Q: What chemical problem does this site on the (Fe-S)-binding protein from the TACK group pose for an antibody Fv?

A: It mixes arginines and lysines with exposed hydrophobic side chains and a free chain terminus, so a binder must accommodate charge and nonpolar surface close together. All structures and outcomes here are computed, and no affinity is measured.

Q: The target sequence is: MRLQILRELSKCSFCGLCEWVCPVLRIEVKRNYGPRGRVNSILFQLREGLWTKAGEEGIFTCLLCGACSTQCPAGVDIENSVRLFRYYLSKKGIP

The starting Fv is: VH: EVKLVESGGGLVKPGGSLKLSCTASGITLSNYAMSWVRQIPEKRLEWVASIHLLGYINYPDSVKGRFTISRDNVRNILYLQMSSLRSEDTALYYCARDDDFDYWGQGTLVTVSS VL: DIVMTQAAFSNPVTLGTSASISCRSTKSLYDEKLGTLLYWYLQKPGQSPQLLIYQGSIRFSGVPDRFSSSGSGTDFTLRISRVEAEDVGVYYCAQDYGKEPTFGGGTKLEIK

This is the structural model for those sequences.
């Protein structure tokens, strides 16, 4: 899973065009509760091993609705990457 | 550069125990899922244990209850505690990184024989 | 469990020609969300296995582009164009879609 997730998220330029459609970010106005913040949290863990409580909250509060993935100009499947990362952390079906 | 080195293999009688170690450099083991994979010299590779980032642990039925995977995050060492060893456990034991098995050590030989 | 099946030997090949190694699974390895959870490994003589292909067809870092994997569902083929002497070894397919990861029996590639 790690190689697959890194390959997908490496397409992200952190432009933020995905953020306005996130229902969780609209309720919790913190960057880790939005899709760009989630991508950053995943990459911090996978590249550097940095795993914070804020990052964990962002990953596990995602609704997996897919709205952000439709808005990415680079075609990053952010929602599926969050699903894969949850699976990678525990190797249990969380989709 | 990632380097994985297994140790602790040897000759053991049936019913005996061994503890294998995998020492890592170039990575921090707690940042990855980690696995043990064994190879019988004339036969296929067989997965025997994995430990994941949130502490979930999986074994195949062939070793469940006899083998225990663990890691020491301070020393950066992965362990495989093997007990109730059988002749069919004779193999070269590798530690491998992640669920992709993208890095492998050189392996440590475990021989179970009377 | 998902059983992976390979022939134990490929036909010996002449250097510079193409080789193909087949692998079959007892269940489809494709998932709409996870992709194709098929892997290929090479074990050169006296060495540990090394990853060649992940996610069905993606070459691992440092793997030459003369290695490619194709197939669908349950039937997969690793193709090696322009075979070199360093390609000698045993090729394993593996899956990580089922309850447990499982490996094929390995296919030995030999040079004429």
């Amino acid at each position: 899973m790690r190689l697959q997730i890194l390959r997908e998220l490496s397409k992200c330029s952190f432009c933020g065009l995905c953020e306005w459609v996130c229902p969780v970010l609209r309720i919790e106005v913190k960057r880790n509760y939005g899709p760009r913040g989630r991508v950053n949290s995943i990459l911090f863990q996978l590249r550097e091993g940095l795993w914070t409580k804020a990052g964990e909250e962002g990953i596990f509060t995602c609704l997996l609705c897919g709205a952000c993935s439709t808005q990415c100009p680079a075609g990053v499947d952010i929602e599926n990457s969050v699903r894969l990362f949850r699976y990678y952390l525990s190797k249990k079906g969380i989709p | 550069e990632v380097k994985l080195v297994e140790s602790g293999g040897g000759l053991v009688k049936p019913g005996g125990s061994l503890k294998l170690s995998c020492t890592a450099s170039g990575i921090t083991l707690s940042n990855y899922a980690m696995s043990w994979v064994r190879q019988i010299p004339e036969k296929r590779l067989e997965w025997v244990a994995s430990i994941h980032l949130l502490g979930y642990i999986n074994y195949p039925d062939s070793v469940k209850g006899r083998f225990t995977i663990s890691r020491d995050n301070v020393r950066n060492i992965l362990y495989l505690q093997m007990s109730s060893l059988r002749s069919e456990d004779t193999a070269l034991y590798y530690c491998a990184r992640d669920d992709d098995f993208d890095y492998w050590g050189q392996g440590t030989l475990v021989t179970v024989s009377s | 469990d998902i059983v992976m099946t390979q022939a134990a030997f490929s036909n010996p090949v002449t250097l510079g020609t193409s080789a193909s190694i087949s692998c079959r699974s007892t269940k489809s390895l494709y998932d709409e969300k996870l992709g194709t959870l098929l892997y290929w490994y090479l074990q050169k003589p006296g060495q540990s296995p090394q990853l060649l292909i992940y996610q069905g067809s993606i070459r691992f870092s440092g793997v030459p582009d003369r290695f490619s994997s194709s197939g669908s569902g349950t039937d997969f083929t690793l193709r090696i164009s322009r075979v070199e002497a360093e390609d000698v070894g045993v090729y394993y397919c593996a899956q990580d879609y089922g309850k447990e990861p499982t490996f094929g029996g390995g296919t030995k590639l030999e040079i004429k």

How are residues named?

A: Numbering is sequential along each chain. Binder residues carry VH or VL, and the rest belong to the target. Each mutant is compared with the baseline, the best design so far.

Q: What happens with VH His52Gln, VH Asp100Glu and VL Leu34Arg?

A: This mutant outperforms the start in silico and becomes the baseline. VH Glu100 keeps the hydrogen bonds to the Met1 and Leu3 backbone and adds Arg2, perhaps through its longer reach. VH Gln52 touches Ser90 as well as Lys91, while VL Arg34 leaves Met1, Gln4 and Leu84 for Pro95. No single mutation can take the credit.

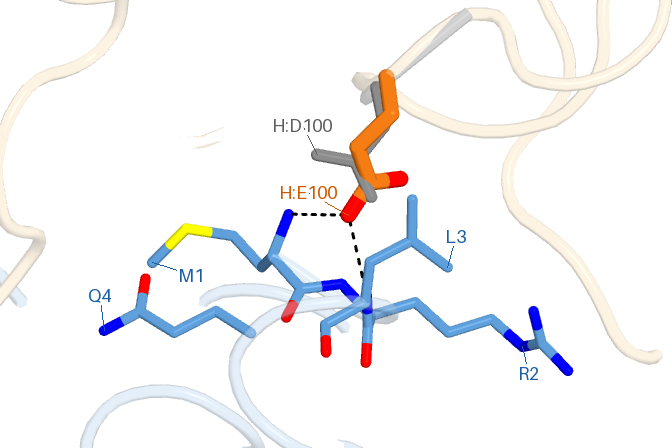
VH Asp100Glu beside Met1, Arg2, Leu3 and Gln4, with the old side chain gray, the new one orange and target residues blue. Throughout, dashed lines are the polar contacts of just the one model drawn; the discussion ignores those that don't recur across predictions.

Q: And VH Leu54Val, VH Tyr56Pro and VL Tyr54Arg?

A: They are predicted to be very damaging, and no reliable complex emerges. In the baseline, VH Leu54 pairs backbones with Leu89, VH Tyr56 lies against Ser90 and Lys92, and VL Tyr54 covers Leu3. Proline may distort the loop, and arginine seems a poor partner for leucine.

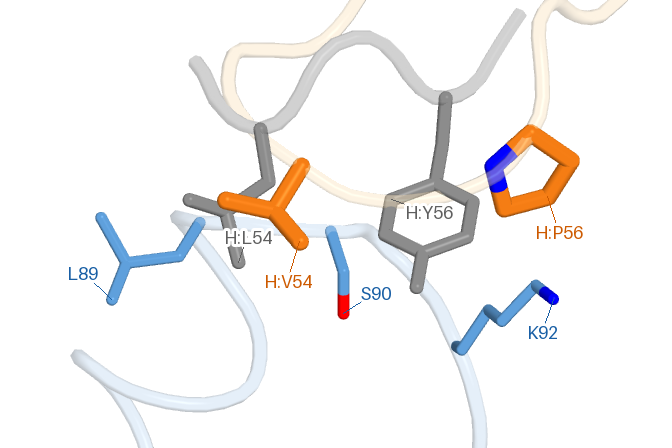
VH Leu54Val and VH Tyr56Pro, laid onto the earlier pose, near Leu89, Ser90 and Lys92.

Q: What about VH Gln52His with VL Tyr54Leu?

A: The pair is expected to hurt. Restoring VH His52 gives up that position's Ser90 contact, while VL Leu54 still meets Leu3. Some contacts form elsewhere, but VL Asp96 loses its salt bridge to Lys91, which may contribute.

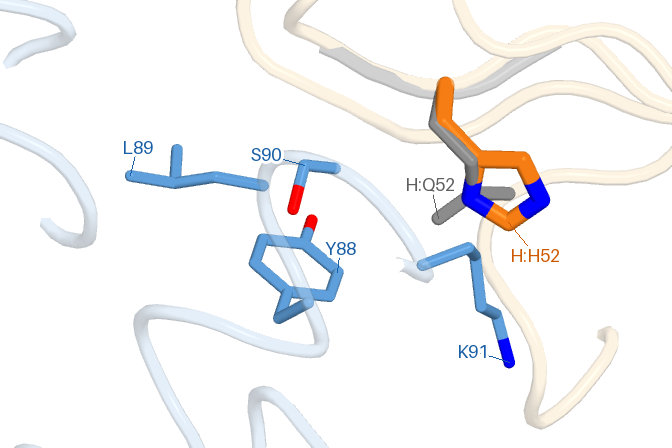
VH Gln52His near Tyr88, Leu89, Ser90 and Lys91.

Q: How do VH Asp99Ser, VL Lys33Tyr and VL Arg34Leu fare?

A: This is expected to be a much weaker binder. VH Ser99 still bonds to the Met1 backbone but has no charge to pair with Lys91, and VL Tyr33 loses the hydrogen bond to Gln4. VL Leu34 regains Met1, Gln4 and Leu84, apparently without compensating.

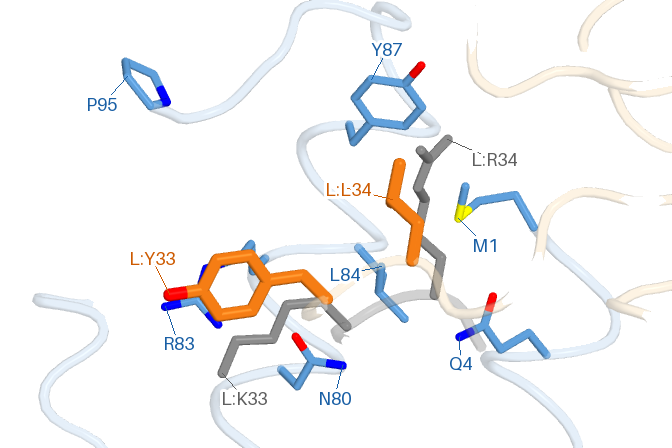
VL Lys33Tyr and VL Arg34Leu among Met1, Gln4, Asn80, Arg83, Leu84 and Pro95.

Q: Suppose the mutations are VH Tyr56Phe, VH Asp98Thr and VL Ile58Phe?

A: That mutant underperforms in silico. Both phenylalanines keep the old partners: Ser90 and Lys92 for VH Phe56, Arg7 for VL Phe58. VH Asp98 rests on Arg2 and hydrogen-bonds to Tyr88, whereas threonine only grazes Tyr88, making this the likeliest cost.

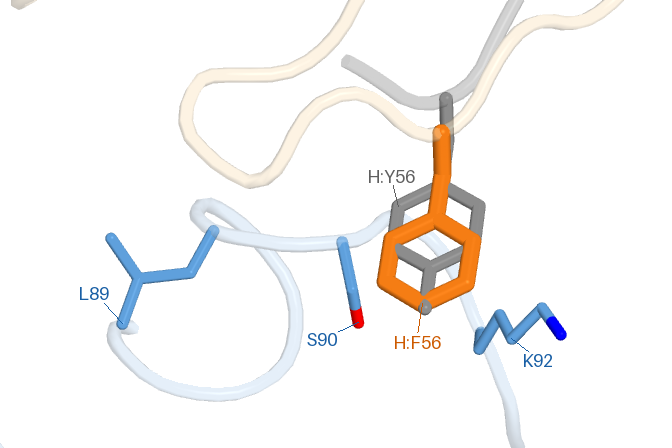
VH Tyr56Phe beside Leu89, Ser90 and Lys92.

Q: What of VL Arg34Glu, VL Phe60Leu and VL Asp96Glu?

A: They are expected to hurt badly. The mutations reverse the charge beside Pro95, shrink the side chain over Leu3 and lengthen an acid paired with Lys91. Without a trustworthy pose, the cause stays unclear.

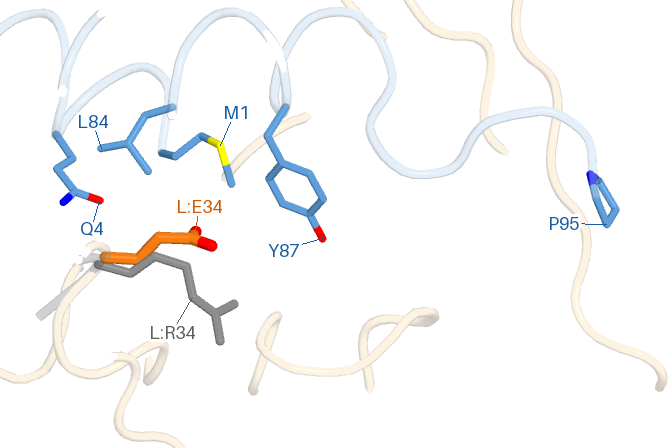
VL Arg34Glu with Met1, Gln4, Leu84, Tyr87 and Pro95.

Q: And VH Asp99Met, VH Glu100Tyr and VL Gln55Ser?

A: A far weaker binder is predicted, with no dependable placement. Both acids that hold the target's N-terminus are gone, including a partner for Lys91, and their neutral replacements probably suit this positive patch poorly. VL Ser55 may also fall short of Gln4 and Arg7, which the glutamine reaches.

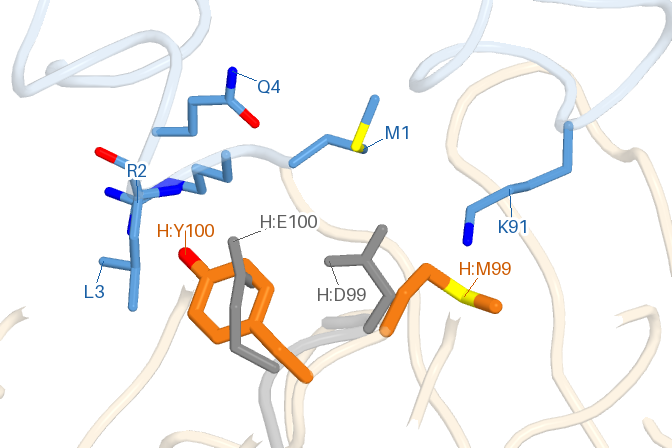
VH Glu100Tyr and VH Asp99Met, laid onto the earlier pose, near Met1, Arg2, Leu3 and Lys91.

Q: What do VH Gln52Glu, VL Lys33Asp and VL Arg34Leu do?

A: The mutant underperforms severely in silico, and its binding mode is unresolved. Acids near Lys91 and Arg83 might look complementary, but proximity does not guarantee a salt bridge. The baseline's contacts from VH Gln52 to Ser90 and from VL Lys33 to Gln4 and Asn80 may be disturbed.

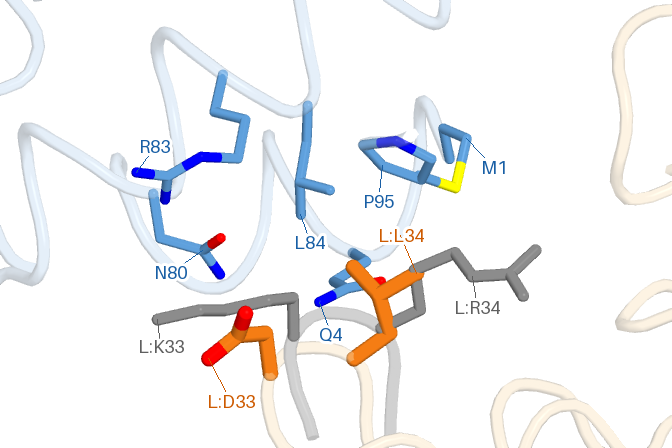
VL Lys33Asp and VL Arg34Leu, laid onto the earlier pose, near Gln4, Asn80, Arg83 and Pro95.

Q: How about VH Asn31Leu, VH Tyr56Ser and VH Asp99Leu?

A: These are predicted to be highly damaging. VH Leu31 preserves the Gln45 and Gly49 contacts, and VH Ser56 trades Lys92 for a hydrogen bond to the Ser90 backbone. VH Leu99 loses Met1 and Lys91, and the VL Asp96 salt bridge also goes. Leaving Lys91 without either acid is a plausible cause.

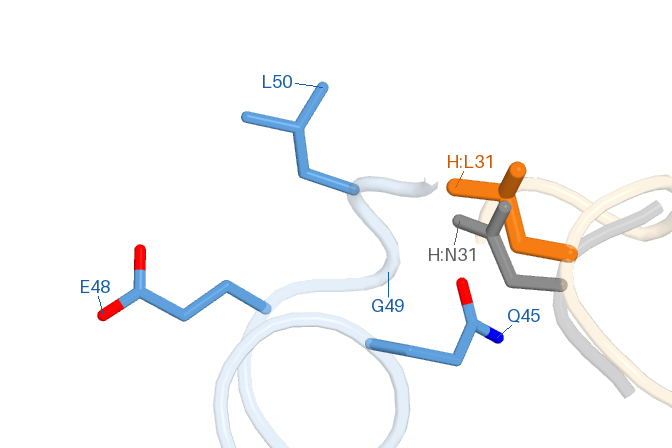
VH Asn31Leu beside Gln45, Glu48, Gly49 and Leu50.

Q: What follows from VH Tyr56Asp, VH Asp98Phe and VH Glu100Met?

A: Much weaker binding is expected, and no credible pose is found. Hydrophobic side chains replace the acids that bond to Tyr88 and the N-terminal backbone, probably leaving those polar groups unsatisfied. An acid at VH 56, near Lys92, does not rescue the combination.

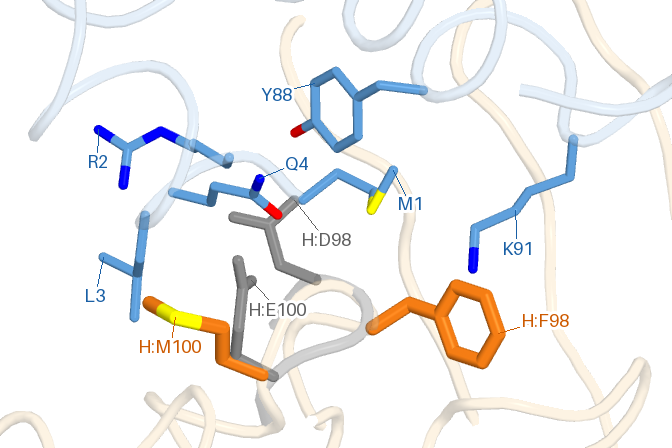
VH Glu100Met and VH Asp98Phe, laid onto the earlier pose, near Met1, Arg2, Leu3 and Tyr88.

Q: And VH Tyr32Phe, VH Leu54Tyr and VL Lys33Arg?

A: They are predicted to be advantageous and join the baseline. VH Tyr54 keeps the backbone pairing with Leu89, adds packing against Phe60 and Ser90, and hydrogen-bonds to Trp51 and Glu56. A ring tipped with a hydroxyl plausibly suits that mixed surface. VL Arg33 gains a salt bridge to Glu79, and VH Phe32 stays on Arg2. VH Asp102 now pairs with Arg2, though VL Asp96 releases Lys91.

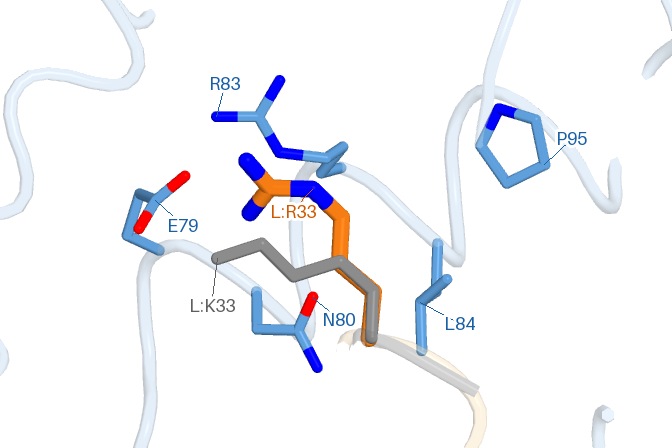
VL Lys33Arg near Glu79, Asn80, Arg83 and Leu84.

Q: What about VH Tyr54Phe, VH Tyr56Val and VL Ile58Leu?

A: This mutant underperforms by a wide margin in silico. VH Phe54 still packs into the site but has no hydroxyl for Trp51 and Glu56, and both it and VH Leu53 lose their backbone bonds to Leu89. VH Val56 drops Lys91, while VL Leu58 keeps Arg7. The hydroxyl probably matters, although it is not tested alone.

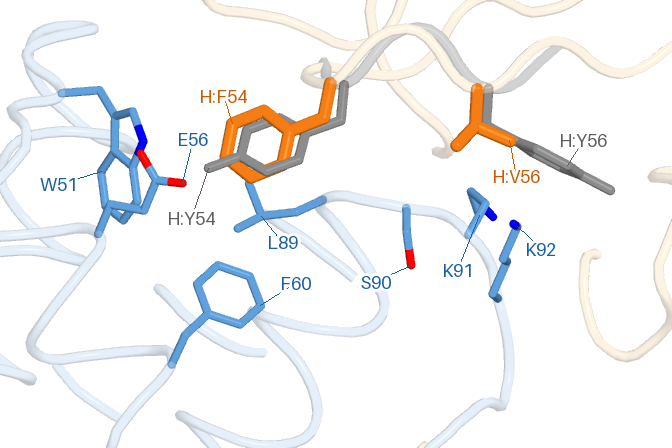
VH Tyr54Phe and VH Tyr56Val among Trp51, Glu56, Phe60, Leu89, Ser90 and Lys92.

Q: How do VH Leu53Pro, VH Glu100Asp and VL Arg33Asp turn out?

A: They are expected to hurt greatly, and the complex cannot be placed reliably. Proline lacks an amide hydrogen and could upset the pairing with Leu89. VH Asp100 shortens the reach toward the N-terminus, and VL Asp33 may repel Glu79, the arginine's partner.

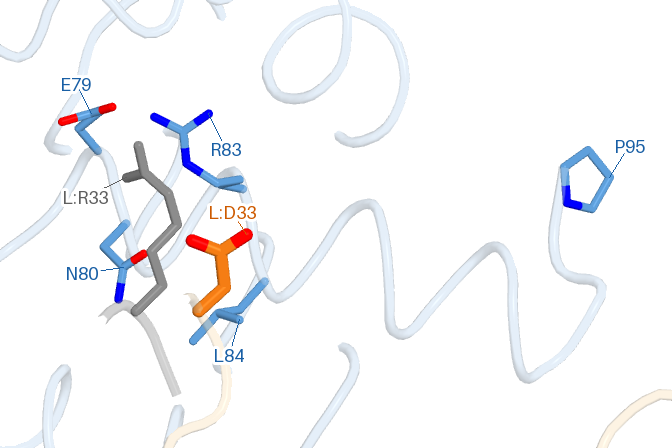
VL Arg33Asp near Glu79, Asn80, Arg83 and Leu84.

Q: And VH Leu53Ile with VH Tyr56Asn?

A: This is expected to be a stronger binder, and it becomes the baseline. VH Ile53 keeps the packing on Tyr88 and Leu89 and the backbone bond. VH Asn56 retains Ser90 and Lys92 but loses Lys91. The contacts do not explain the gain.

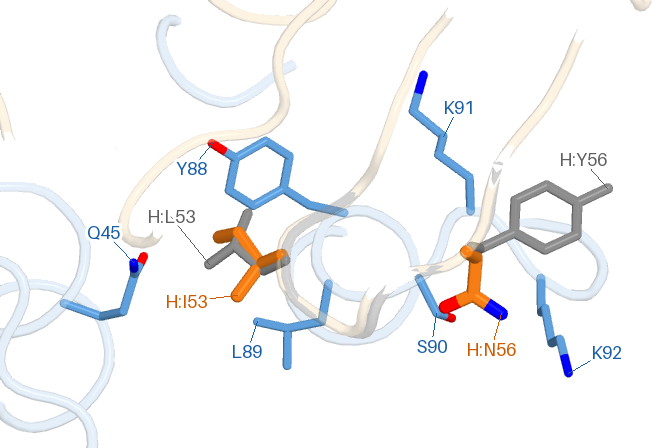
VH Leu53Ile and VH Tyr56Asn beside Tyr88, Leu89, Ser90, Lys91 and Lys92.

Q: What happens with VH Asn56Leu, VL Arg33Ala and VL Gln55His?

A: The set is predicted to be severely damaging, with no convincing pose. Leucine puts a nonpolar group by Ser90 and Lys92, alanine removes the long side chain lying on Arg83, and histidine alters the contact with Gln4. Any could be responsible.

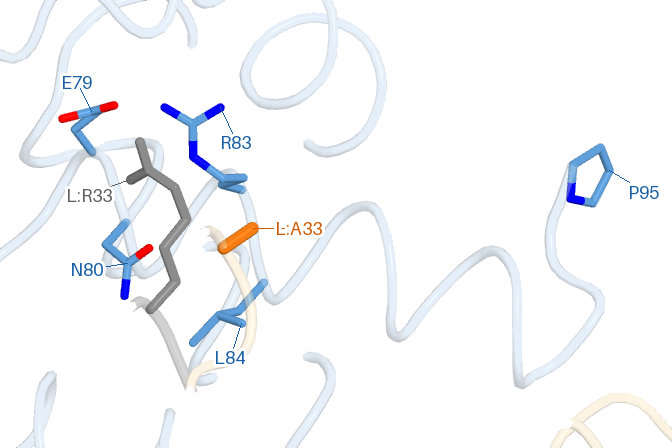
VL Arg33Ala with Glu79, Asn80, Arg83 and Leu84.

Q: Which design is best overall?

A: The one carrying VH Tyr32Phe, His52Gln, Leu53Ile, Leu54Tyr, Tyr56Asn and Asp100Glu, plus VL Lys33Arg and Leu34Arg. It far outperforms the start in silico, with a confidently modelled interface. The VL Asp96 salt bridge to Lys91 is present again, but the VL Arg33 bridge to Glu79 is absent.

Its sequence is: VH: EVKLVESGGGLVKPGGSLKLSCTASGITLSNFAMSWVRQIPEKRLEWVASIQIYGNINYPDSVKGRFTISRDNVRNILYLQMSSLRSEDTALYYCARDDEFDYWGQGTLVTVSS VL: DIVMTQAAFSNPVTLGTSASISCRSTKSLYDERRGTLLYWYLQKPGQSPQLLIYQGSIRFSGVPDRFSSSGSGTDFTLRISRVEAEDVGVYYCAQDYGKEPTFGGGTKLEIK

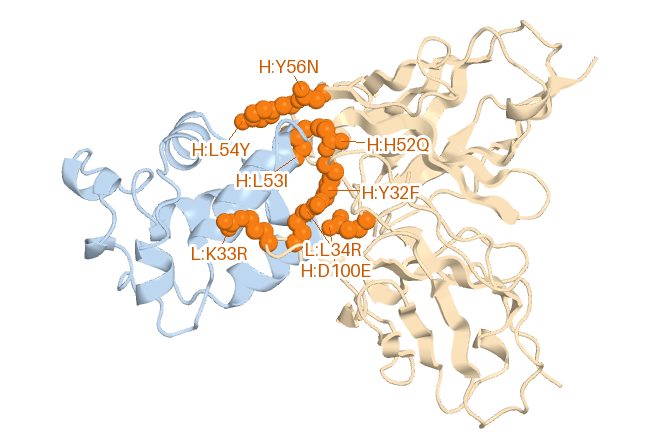
The whole final complex, with the target pale blue, the binder pale orange and side chains that differ from the start as orange spheres.

Q: What does this target want from a binder?

A: The predictions favor an acidic CDR-H3: VH Asp98 for Arg2 and Tyr88, VH Asp99 for Met1 and Lys91, and VH Glu100 for the N-terminal backbone. In CDR-H2 they favor VH Gln52 by Ser90 and Lys91, hydrophobic VH Ile53 on Tyr88 and Leu89, VH Tyr54 with its hydroxyl toward Trp51 and Glu56, and small, polar VH Asn56. The preferred VL has arginines at 33 and 34, aromatics at 54 and 60 over Leu3, and Asp96 near Lys91.

They disfavor neutralizing the CDR-H3 acids, placing proline in CDR-H2 and putting acids at VL 33 or 34. Because every mutant combines mutations, each preference remains an inference.